# Engineering a nanobody against RraB

The target is the ribonuclease E inhibitor RraB from Rhodobacterales, possibly a single domain of it: MSWDYEFQKNVTAVTLKELRDSGDLATGAQVTLDLEFLPTDTADADACAKALRTFGYEVEIHEDGMIAASIGNVPLTLEGVWQQEERATKIALDRGYEPDGWGFWEP

The starting binder is a 125-residue nanobody: EVQLVESGGGLVQPGGSLRLSCAASGVTLPIRRMGWFRQAPGKGREFVATHFDTLYSGRTNYADSVKGRFTISRDNAGNSVYLQMNSLRAEDTAVYYCLFRPRPGYTPDREYEYWGQGTQVTVSS

The two are predicted to dock like this:
């Protein structure tokens, strides 16, 4: 497996730039980050959820097979978001899940 | 104001095929997730198939009971999702519901989802 982390990071960088340019993002904001993962043919939902929870994520397994992992107090910067995105992606890929982007909400 | 309109249900013999359609209207953002659930008489609701319109790659997911027989697809121009059901069996008899779920993380209210009224599929000799 050769997941393209650099591409994923660039998508995140572009997304954050678009949010700042649109005026929808307060400078210095900390958010709850929602990371989404979709099953592949090798998905092991229980193993993925357990591993993500061990690393501090709140995890929900949806009926349609998506796993959502949430973590609070994330600075909405490339460094802050990518730190969480990269870690969670590595965990999920090892359990047969591919990342499907992220969202956020402000406390 | 979001409305989901399902069509294509009916009576079919075992081994036959049906194609369900679901058209969404009243949405102001791209639909990221559309799918199908079903409910047979006296049973709970059961997941059937989902199409995710992902940022990195499109994905579909199917319940094991329909894998290889059902295909979910999407019409980008019409905000419509389809379920092609082949090799139908008596146990596929159910009311089929279309579901639209917005992408989570857009707003603090991430709990809303939209359901159609359902379309009856009956597989009988």
């Amino acid at each position: 497996m050769s997941w393209d982390y650099e591409f994923q990071k660039n998508v995140t960088a572009v997304t954050l730039k678009e949010l700042r340019d649109s005026g929808d993002l307060a400078t210095g904001a900390q958010v709850t980050l929602d990371l989404e993962f979709l099953p592949t043919d090798t998905a092991d939902a229980d193993a993925c959820a357990k591993a993500l929870r061990t690393f501090g994520y709140e995890v929900e397994i949806h009926e349609d097979g998506m796993i959502a992992a949430s973590i609070g107090n994330v600075p909405l910067t490339l460094e802050g978001v990518w730190q969480q995105e990269e870690r969670a992606t590595k965990i999920a890929l090892d359990r047969g899940y591919e990342p499907d982007g992220w969202g956020f909400w402000e406390p | 104001e979001v409305q989901l309109v399902e069509s294509g249900g009916g009576l079919v013999q075992p081994g036959g095929s049906l194609r369900l359609s679901c058209a969404a209207s009243g949405v102001t953002l791209p639909i990221r997730r559309m799918g199908w659930f079903r409910q047979a008489p006296g049973k709970g609701r059961e997941f059937v198939a989902t199409h995710f319109d992902t940022l990195y790659s499109g994905r579909t997911n199917y319940a094991d009971s329909v894998k290889g027989r059902f295909t979910i697809s999407r019409d980008n121009a019409g905000n419509s999702v389809y379920l092609q059901m082949n090799s139908l069996r008596a146990e596929d008899t159910a009311v089929y519901y279309c579901l639209f779920r917005p992408r989570p993380g857009y707003t603090p209210d991430r709990e809303y989802e939209y359901w159609g009224q359902g379309t009856q599929v009956t597989v009988s000799s």

The site spans a helical region of the target, including Phe7, Val11, Thr15 and Leu19, strands carrying Asp34, Glu36, Leu38 and Glu98 to Trp105, and a loop bearing Glu63 and Asp64. Below, target residues are labelled as such and all others belong to the binder. Numbering is sequential along each chain and follows no antibody scheme.

All structures and effects on binding come from computational prediction, not from laboratory measurement. Each design is made from, and compared with, the best so far, called the working design. Initially this is the starting nanobody, which has no reliably predicted pose on the target.

## Design 1: R33L + Y56M + Y106R

If R33L + Y56M + Y106R is made, binding is predicted to be poorer. The replacements remove a positive charge from CDR1 and aromatic rings from CDR2 and CDR3. Neither version docks reliably, so contacts offer no explanation, and the starting design stays.

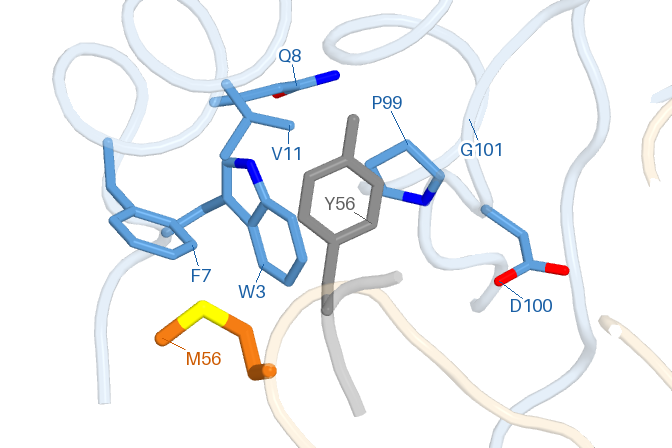
Y56M with target Trp3, Phe7 and Pro99; in close-ups the old side chain is gray, the new one orange and the target's residues blue. Only one of the repeated predictions is pictured each time, with dashes for its possible hydrogen bonds; the text goes by what most predictions agree on, which may be fewer bonds.

## Design 2: L55I + R59L + T107G

With L55I + R59L + T107G, predicted binding goes up, and a credible pose appears. In CDR2, Ile55 makes no lasting contact and Leu59 grazes target Pro39 and Thr40. In CDR3, Gly107 forms a backbone hydrogen bond with the backbone of target Phe104, a pairing that glycine's flexibility may ease. Credit cannot be divided here, and all three replacements enter the working design.

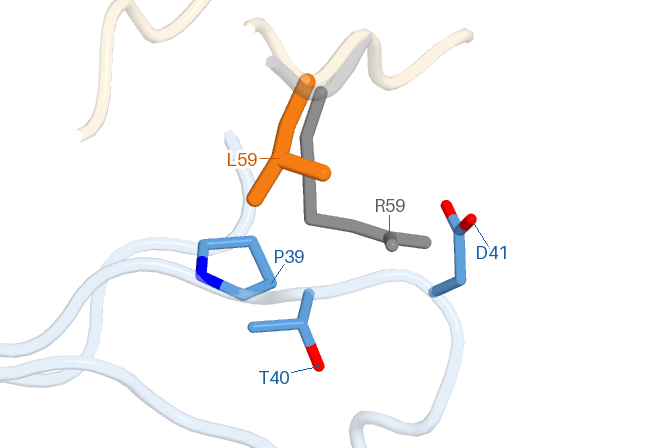
R59L with target Pro39, Thr40 and Asp41, the old binder superimposed on the new pose.

## Design 3: P104L

The P104L variant is expected to be less able to bind. In CDR3, Pro104 rests on target Glu36 and Trp102, and leucine adds target Gly103. However, Gly105 loses its backbone bond to target Phe104, and Tyr106 leaves target Gly103. Proline's rigid ring may hold the loop in shape, and it is retained.

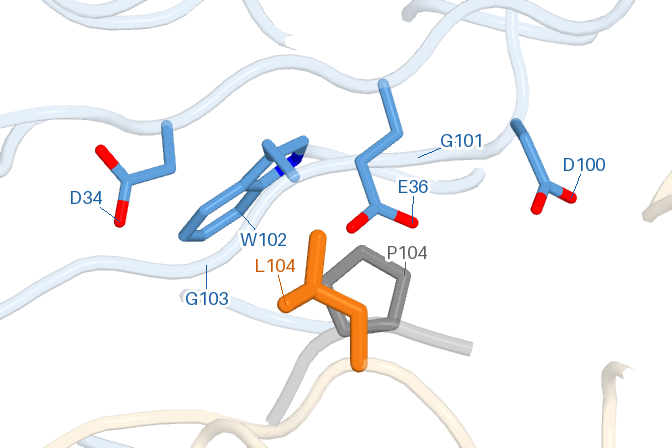
P104L with target Glu36, Trp102 and Gly103.

## Design 4: L59R

L59R restores the original CDR2 arginine, and the modelled grip loosens. The pose also becomes uncertain. This isolates Leu59 as a contributor to design 2, although its light touch on target Pro39 and Thr40 hardly explains why. Leucine stays.

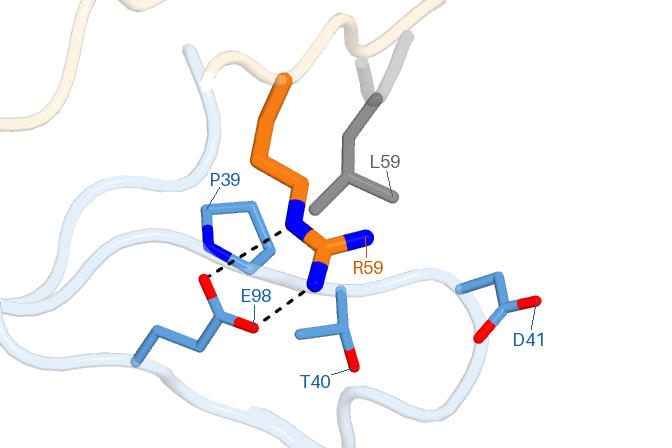
L59R with target Pro39, Thr40 and Glu98.

## Design 5: F52H

Compared with the working design, F52H produces much looser predicted binding. Phe52 of CDR2 lies against target Leu38 and Asp64, whereas the histidine variant has no dependable pose. A smaller, more polar ring probably covers the hydrophobic leucine less well, and phenylalanine is kept.

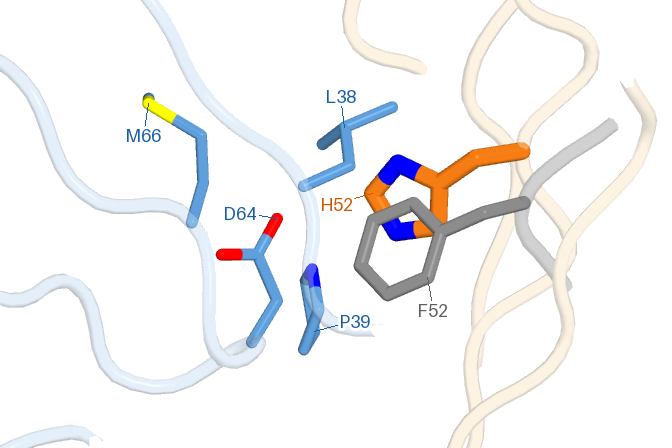
F52H with target Leu38, Pro39, Asp64 and Met66.

## Design 6: R33S + T54I

If R33S + T54I is made, binding is expected to be far poorer, and docking becomes unreliable. Arg33 of CDR1 forms salt bridges with target Glu36 and Asp100, which short, neutral serine cannot reproduce. Thr54 of CDR2 only brushes target Leu38 and Glu98. The lost charge is the likelier cause, though it is not tested alone. Neither replacement is kept.

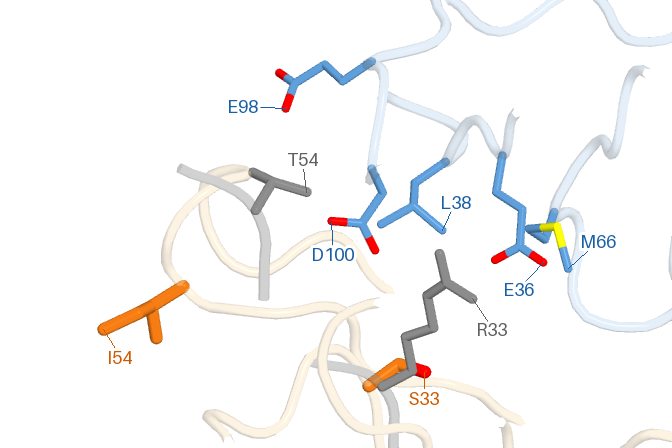
R33S + T54I with target Glu36, Leu38 and Asp100, the variant superimposed on the earlier pose.

## Design 7: F52Y + Y56H

With F52Y + Y56H, computed binding goes down and no clear pose remains. Tyrosine adds a hydroxyl to the ring that meets target Leu38 and Asp64, while histidine shrinks the CDR2 ring that lies on target Trp3. Either could disturb hydrophobic packing, and the pair is set aside.

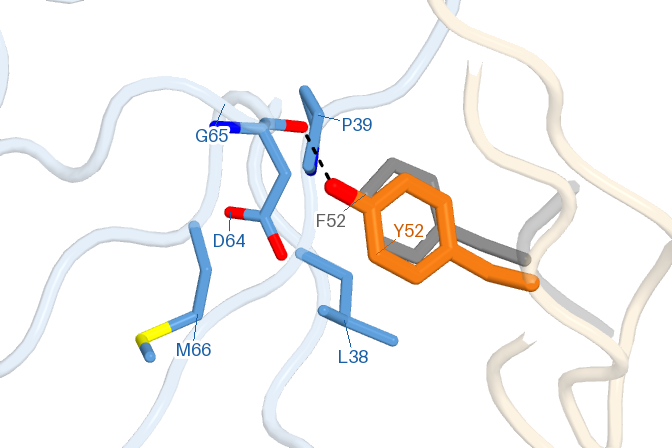
F52Y with target Leu38, Pro39 and Asp64.

## Design 8: F52S + Y56H + R101L

The F52S + Y56H + R101L variant is predicted to be much less able to bind, and has no settled pose. Besides altering the same two rings, it removes Arg101 of CDR3, which pairs with target Asp64 and leans on target Met66. Losses of packing and charge cannot be separated, and the working design stands.

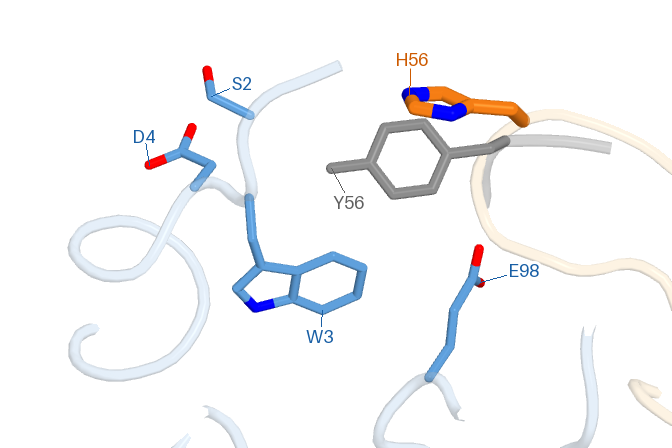
Y56H with target Trp3, Asp4 and Glu98, the variant superimposed on the earlier pose.

## Design 9: P102T + G105A

P102T + G105A alters CDR3, and the predicted grip tightens. Position 102 has no stable contact before or after. The pose shifts, and the backbone partner of position 105 changes from target Phe104 to target Trp102. Arg103 gains packing and a salt bridge with target Glu36, Tyr106 exchanges target Leu19 for target Val11, and Pro104 leaves target Glu36 and Trp102. The pair seems to reseat the loop, and both are carried forward.

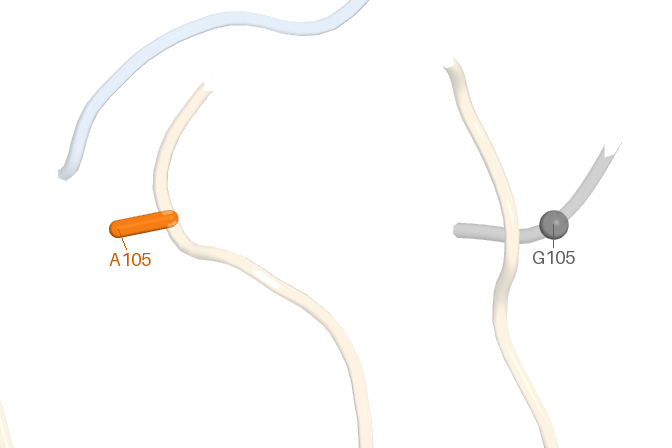
G105A, the old binder superimposed on the new pose, with no target residue near enough to draw.

## Design 10: L29G + D109A

Against the working design, L29G + D109A produces looser computed binding. Position 29 in CDR1 is out of contact either way. Asp109 in CDR3 packs against target Gly103 and Phe104 and hydrogen-bonds to target Phe104 and Trp105, all of which Ala109 loses. The pose moves: Arg33 trades target Glu36 and Asp100 for target Asp64, and Arg32 gains target Leu38 and Glu98. Neither replacement is adopted.

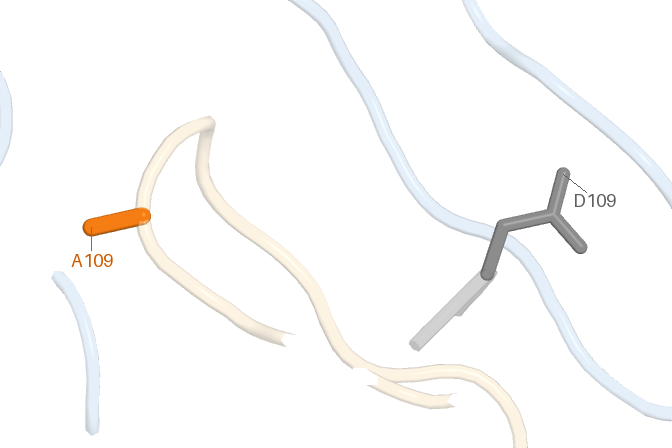
D109A, the old binder superimposed on the new pose, with no target residue near enough to draw.

## Design 11: D109A

If D109A is made alone, binding is predicted to be far poorer. Alanine merely skims target Gly103, and Arg33 again switches partners. Aspartate sits near the like charge of target Asp34, but its hydrogen bonding and packing apparently outweigh that repulsion, so it stays. The contacts do not explain why the loss is milder with L29G.

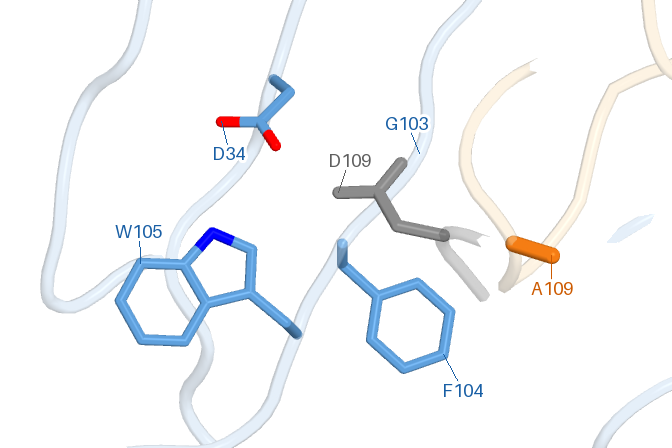
D109A with target Asp34, Gly103, Phe104 and Trp105.

## Design 12: I55H

With I55H, expected binding goes down. Ile55 lightly touches target Phe7 and Asp100, whereas His55 makes a hydrogen bond involving backbone with target Glu98. Meanwhile Arg33 loses its salt bridge to target Asp100, and framework Phe37 leaves target Glu63. The new bond seems not to repay these losses, and isoleucine remains.

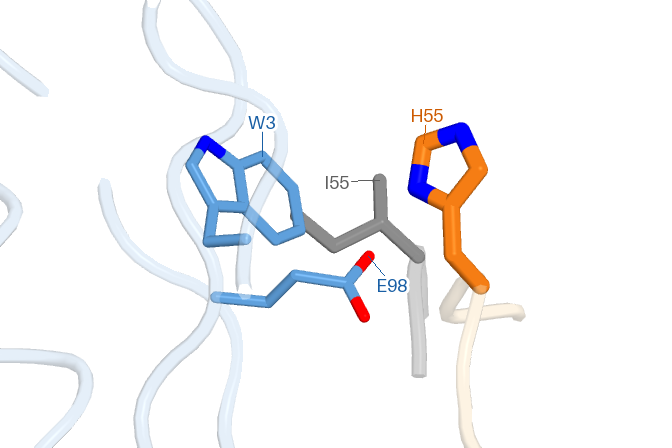
I55H with target Trp3 and Glu98, the old binder superimposed on the new pose.

## Design 13: R33W + T50S + D109N

The R33W + T50S + D109N variant is computed to be much less able to bind, with no trustworthy pose. Tryptophan cannot supply the salt bridges of Arg33, serine trims the CDR2 threonine that meets target Asp64, and asparagine neutralizes Asp109. Blame cannot be assigned to any one, and all are discarded.

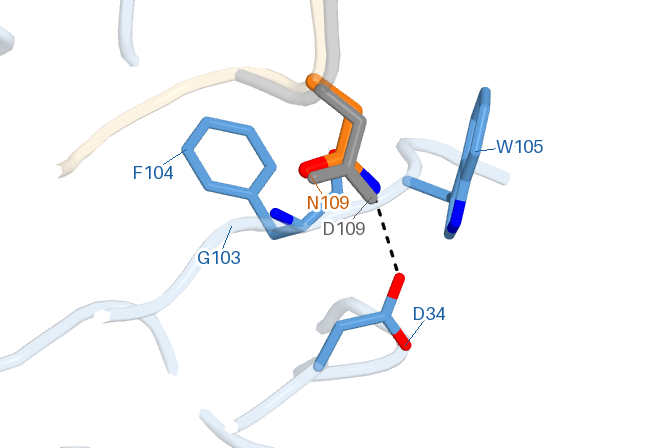
D109N with target Asp34, Phe104 and Trp105.

## Design 14: R33L + T50D + Y106I

R33L + T50D + Y106I greatly loosens the modelled grip and leaves the pose unresolved. It removes the charge of Arg33, introduces a potentially repulsive carboxylate near target Asp64, and takes away the Tyr106 ring that covers target Val11, Thr15, Gly101 and Trp102. Each could be costly, and the working design is unchanged.

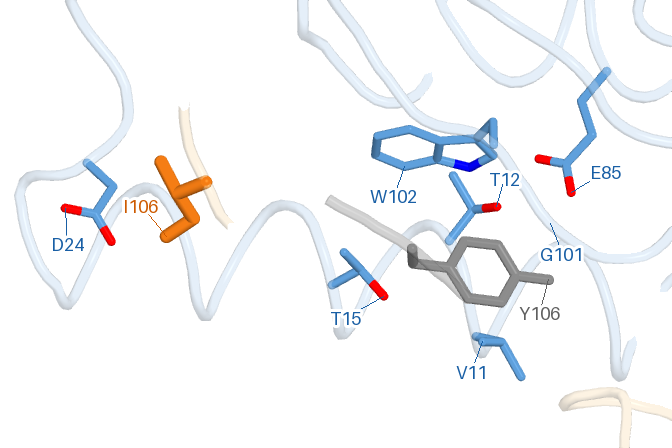
Y106I with target Val11, Thr15 and Trp102, the variant superimposed on the earlier pose.

## Design 15: Y106I

On its own, Y106I produces looser predicted binding than the working design. Isoleucine keeps target Thr15 but moves onto target Leu19 and Phe104. The pose shifts, pulling Arg33 from target Glu36 and Asp100. A flat ring probably fits between helix and strand better than a branched chain, and tyrosine stays.

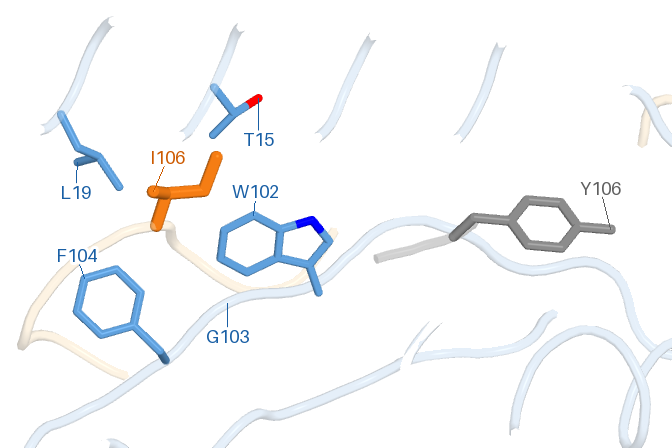
Y106I with target Thr15, Leu19 and Phe104, the old binder superimposed on the new pose.

## Design 16: R32Q + F52D

If R32Q + F52D is made, binding is expected to be far poorer, with no convincing pose. Glutamine lacks the charge that pairs Arg32 of CDR1 with target Asp100. Aspartate puts a negative charge where Phe52 packs against target Leu38, Pro39 and Asp64. Both plausibly clash with the needs of this acidic, partly hydrophobic surface, and neither is kept.

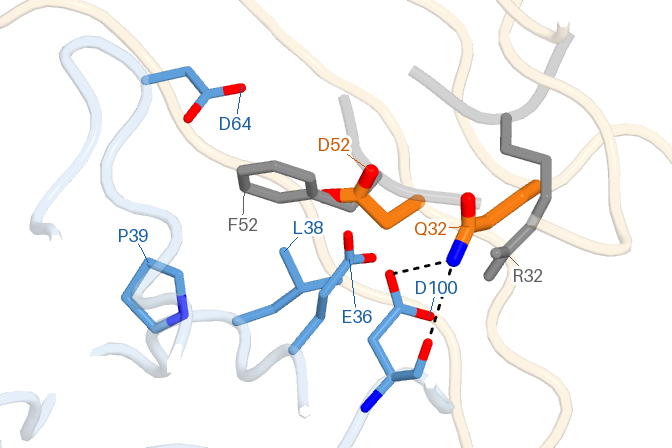
R32Q + F52D with target Leu38, Asp64 and Asp100.

## Design 17: R103G

With R103G, predicted binding goes up. Arg103 packs and pairs with target Glu36, whereas glycine makes no persistent contact. Arg32 now pairs with that glutamate, and Arg101 loses its salt bridge to target Asp64. Removing the side chain may relieve crowding among arginines or relax CDR3. Gly103 joins the working design.

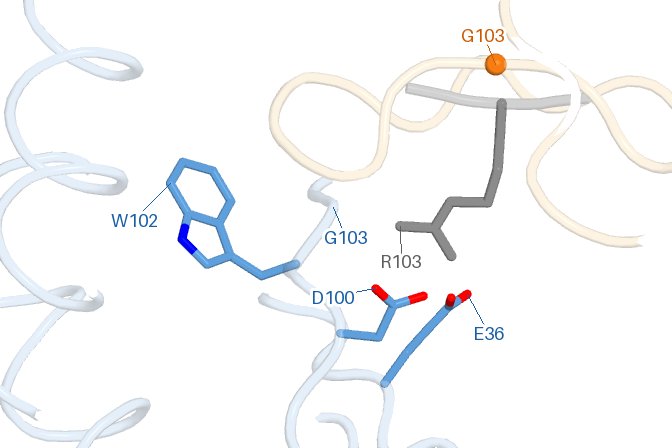
R103G with target Glu36, Asp100 and Trp102.

## Design 18: T54K + Y106H

The T54K + Y106H variant is predicted to be much less able to bind. His106 keeps tyrosine's packing partners, while Lys54 loses threonine's slight contact with target Leu38 and Asp100. Arg32 releases target Glu36 and Leu59 leaves target Glu98, although Gly107 gains a backbone bond to target Phe104. These changes do not clearly account for so large a loss, and both replacements are dropped.

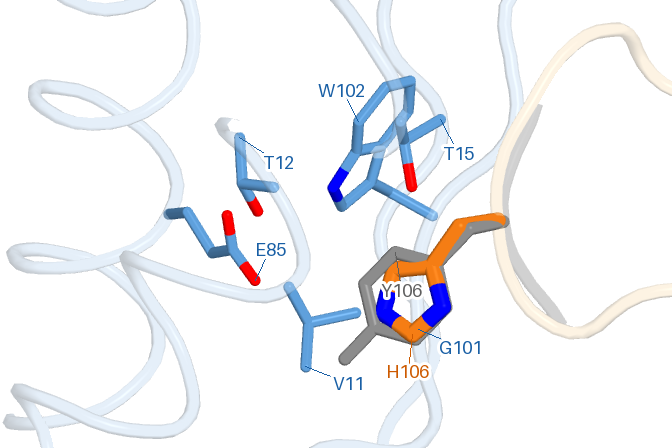
Y106H with target Val11, Thr15, Gly101 and Trp102.

## Design 19: G58D

G58D alters CDR2, and the computed grip tightens. Neither residue holds a contact with the target, but neighbouring Ser57 gains a hydrogen bond to target Glu98. The effect is probably indirect, with aspartate restricting the loop's shape. The replacement is kept.

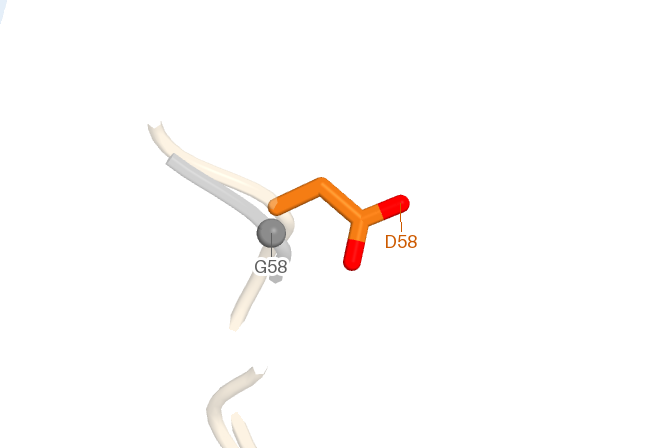
G58D, with no target residue near enough to draw.

## What this target wants

Design 19 is the best overall, with a confidently modelled interface and far better predicted binding than the start. It carries L55I + G58D + R59L + P102T + R103G + G105A + T107G.

Its sequence is: EVQLVESGGGLVQPGGSLRLSCAASGVTLPIRRMGWFRQAPGKGREFVATHFDTIYSDLTNYADSVKGRFTISRDNAGNSVYLQMNSLRAEDTAVYYCLFRTGPAYGPDREYEYWGQGTQVTVSS

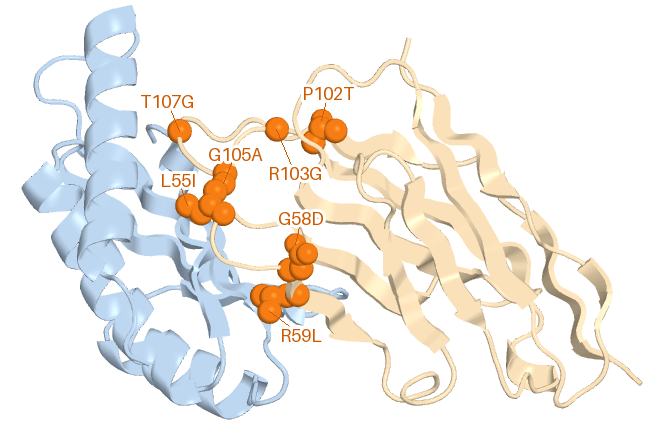
The whole final complex, target pale blue and binder pale orange, with side chains that differ from the start as orange spheres.

The predictions favor positive charge in CDR1, where Arg33 pairs with target Glu36 and Asp100 and Arg32 with target Asp100, although these positions are only tested alongside others. In CDR2 they favor hydrophobic packing: Phe52 and Leu59 on target Leu38, Ile55 on target Phe7 and Val11, and Tyr56 on target Trp3, Phe7 and Pro99. Framework Phe37, Phe47 and Asn61 meet the target loop at Glu63 and Asp64.

In CDR3 they favor backbone pairing with the target strand, Ala105 and Gly107 bonding to target Trp102 and Asp109 to target Phe104. Tyr106 supplies a large ring against target Val11 and Thr15, and Pro108 packs on target Leu19 and Phe104. Residues that seem to shape the loops also matter, notably Asp58, Gly103 and Pro104.

The models disfavor histidine at binder positions 52 and 55, arginine at 59, leucine at 104, isoleucine at 106 and alanine at 109. They also caution against judging a charge in isolation: giving up the Arg103 salt bridge improves predicted binding, while removing Asp109, despite its like-charged neighbour, greatly weakens it.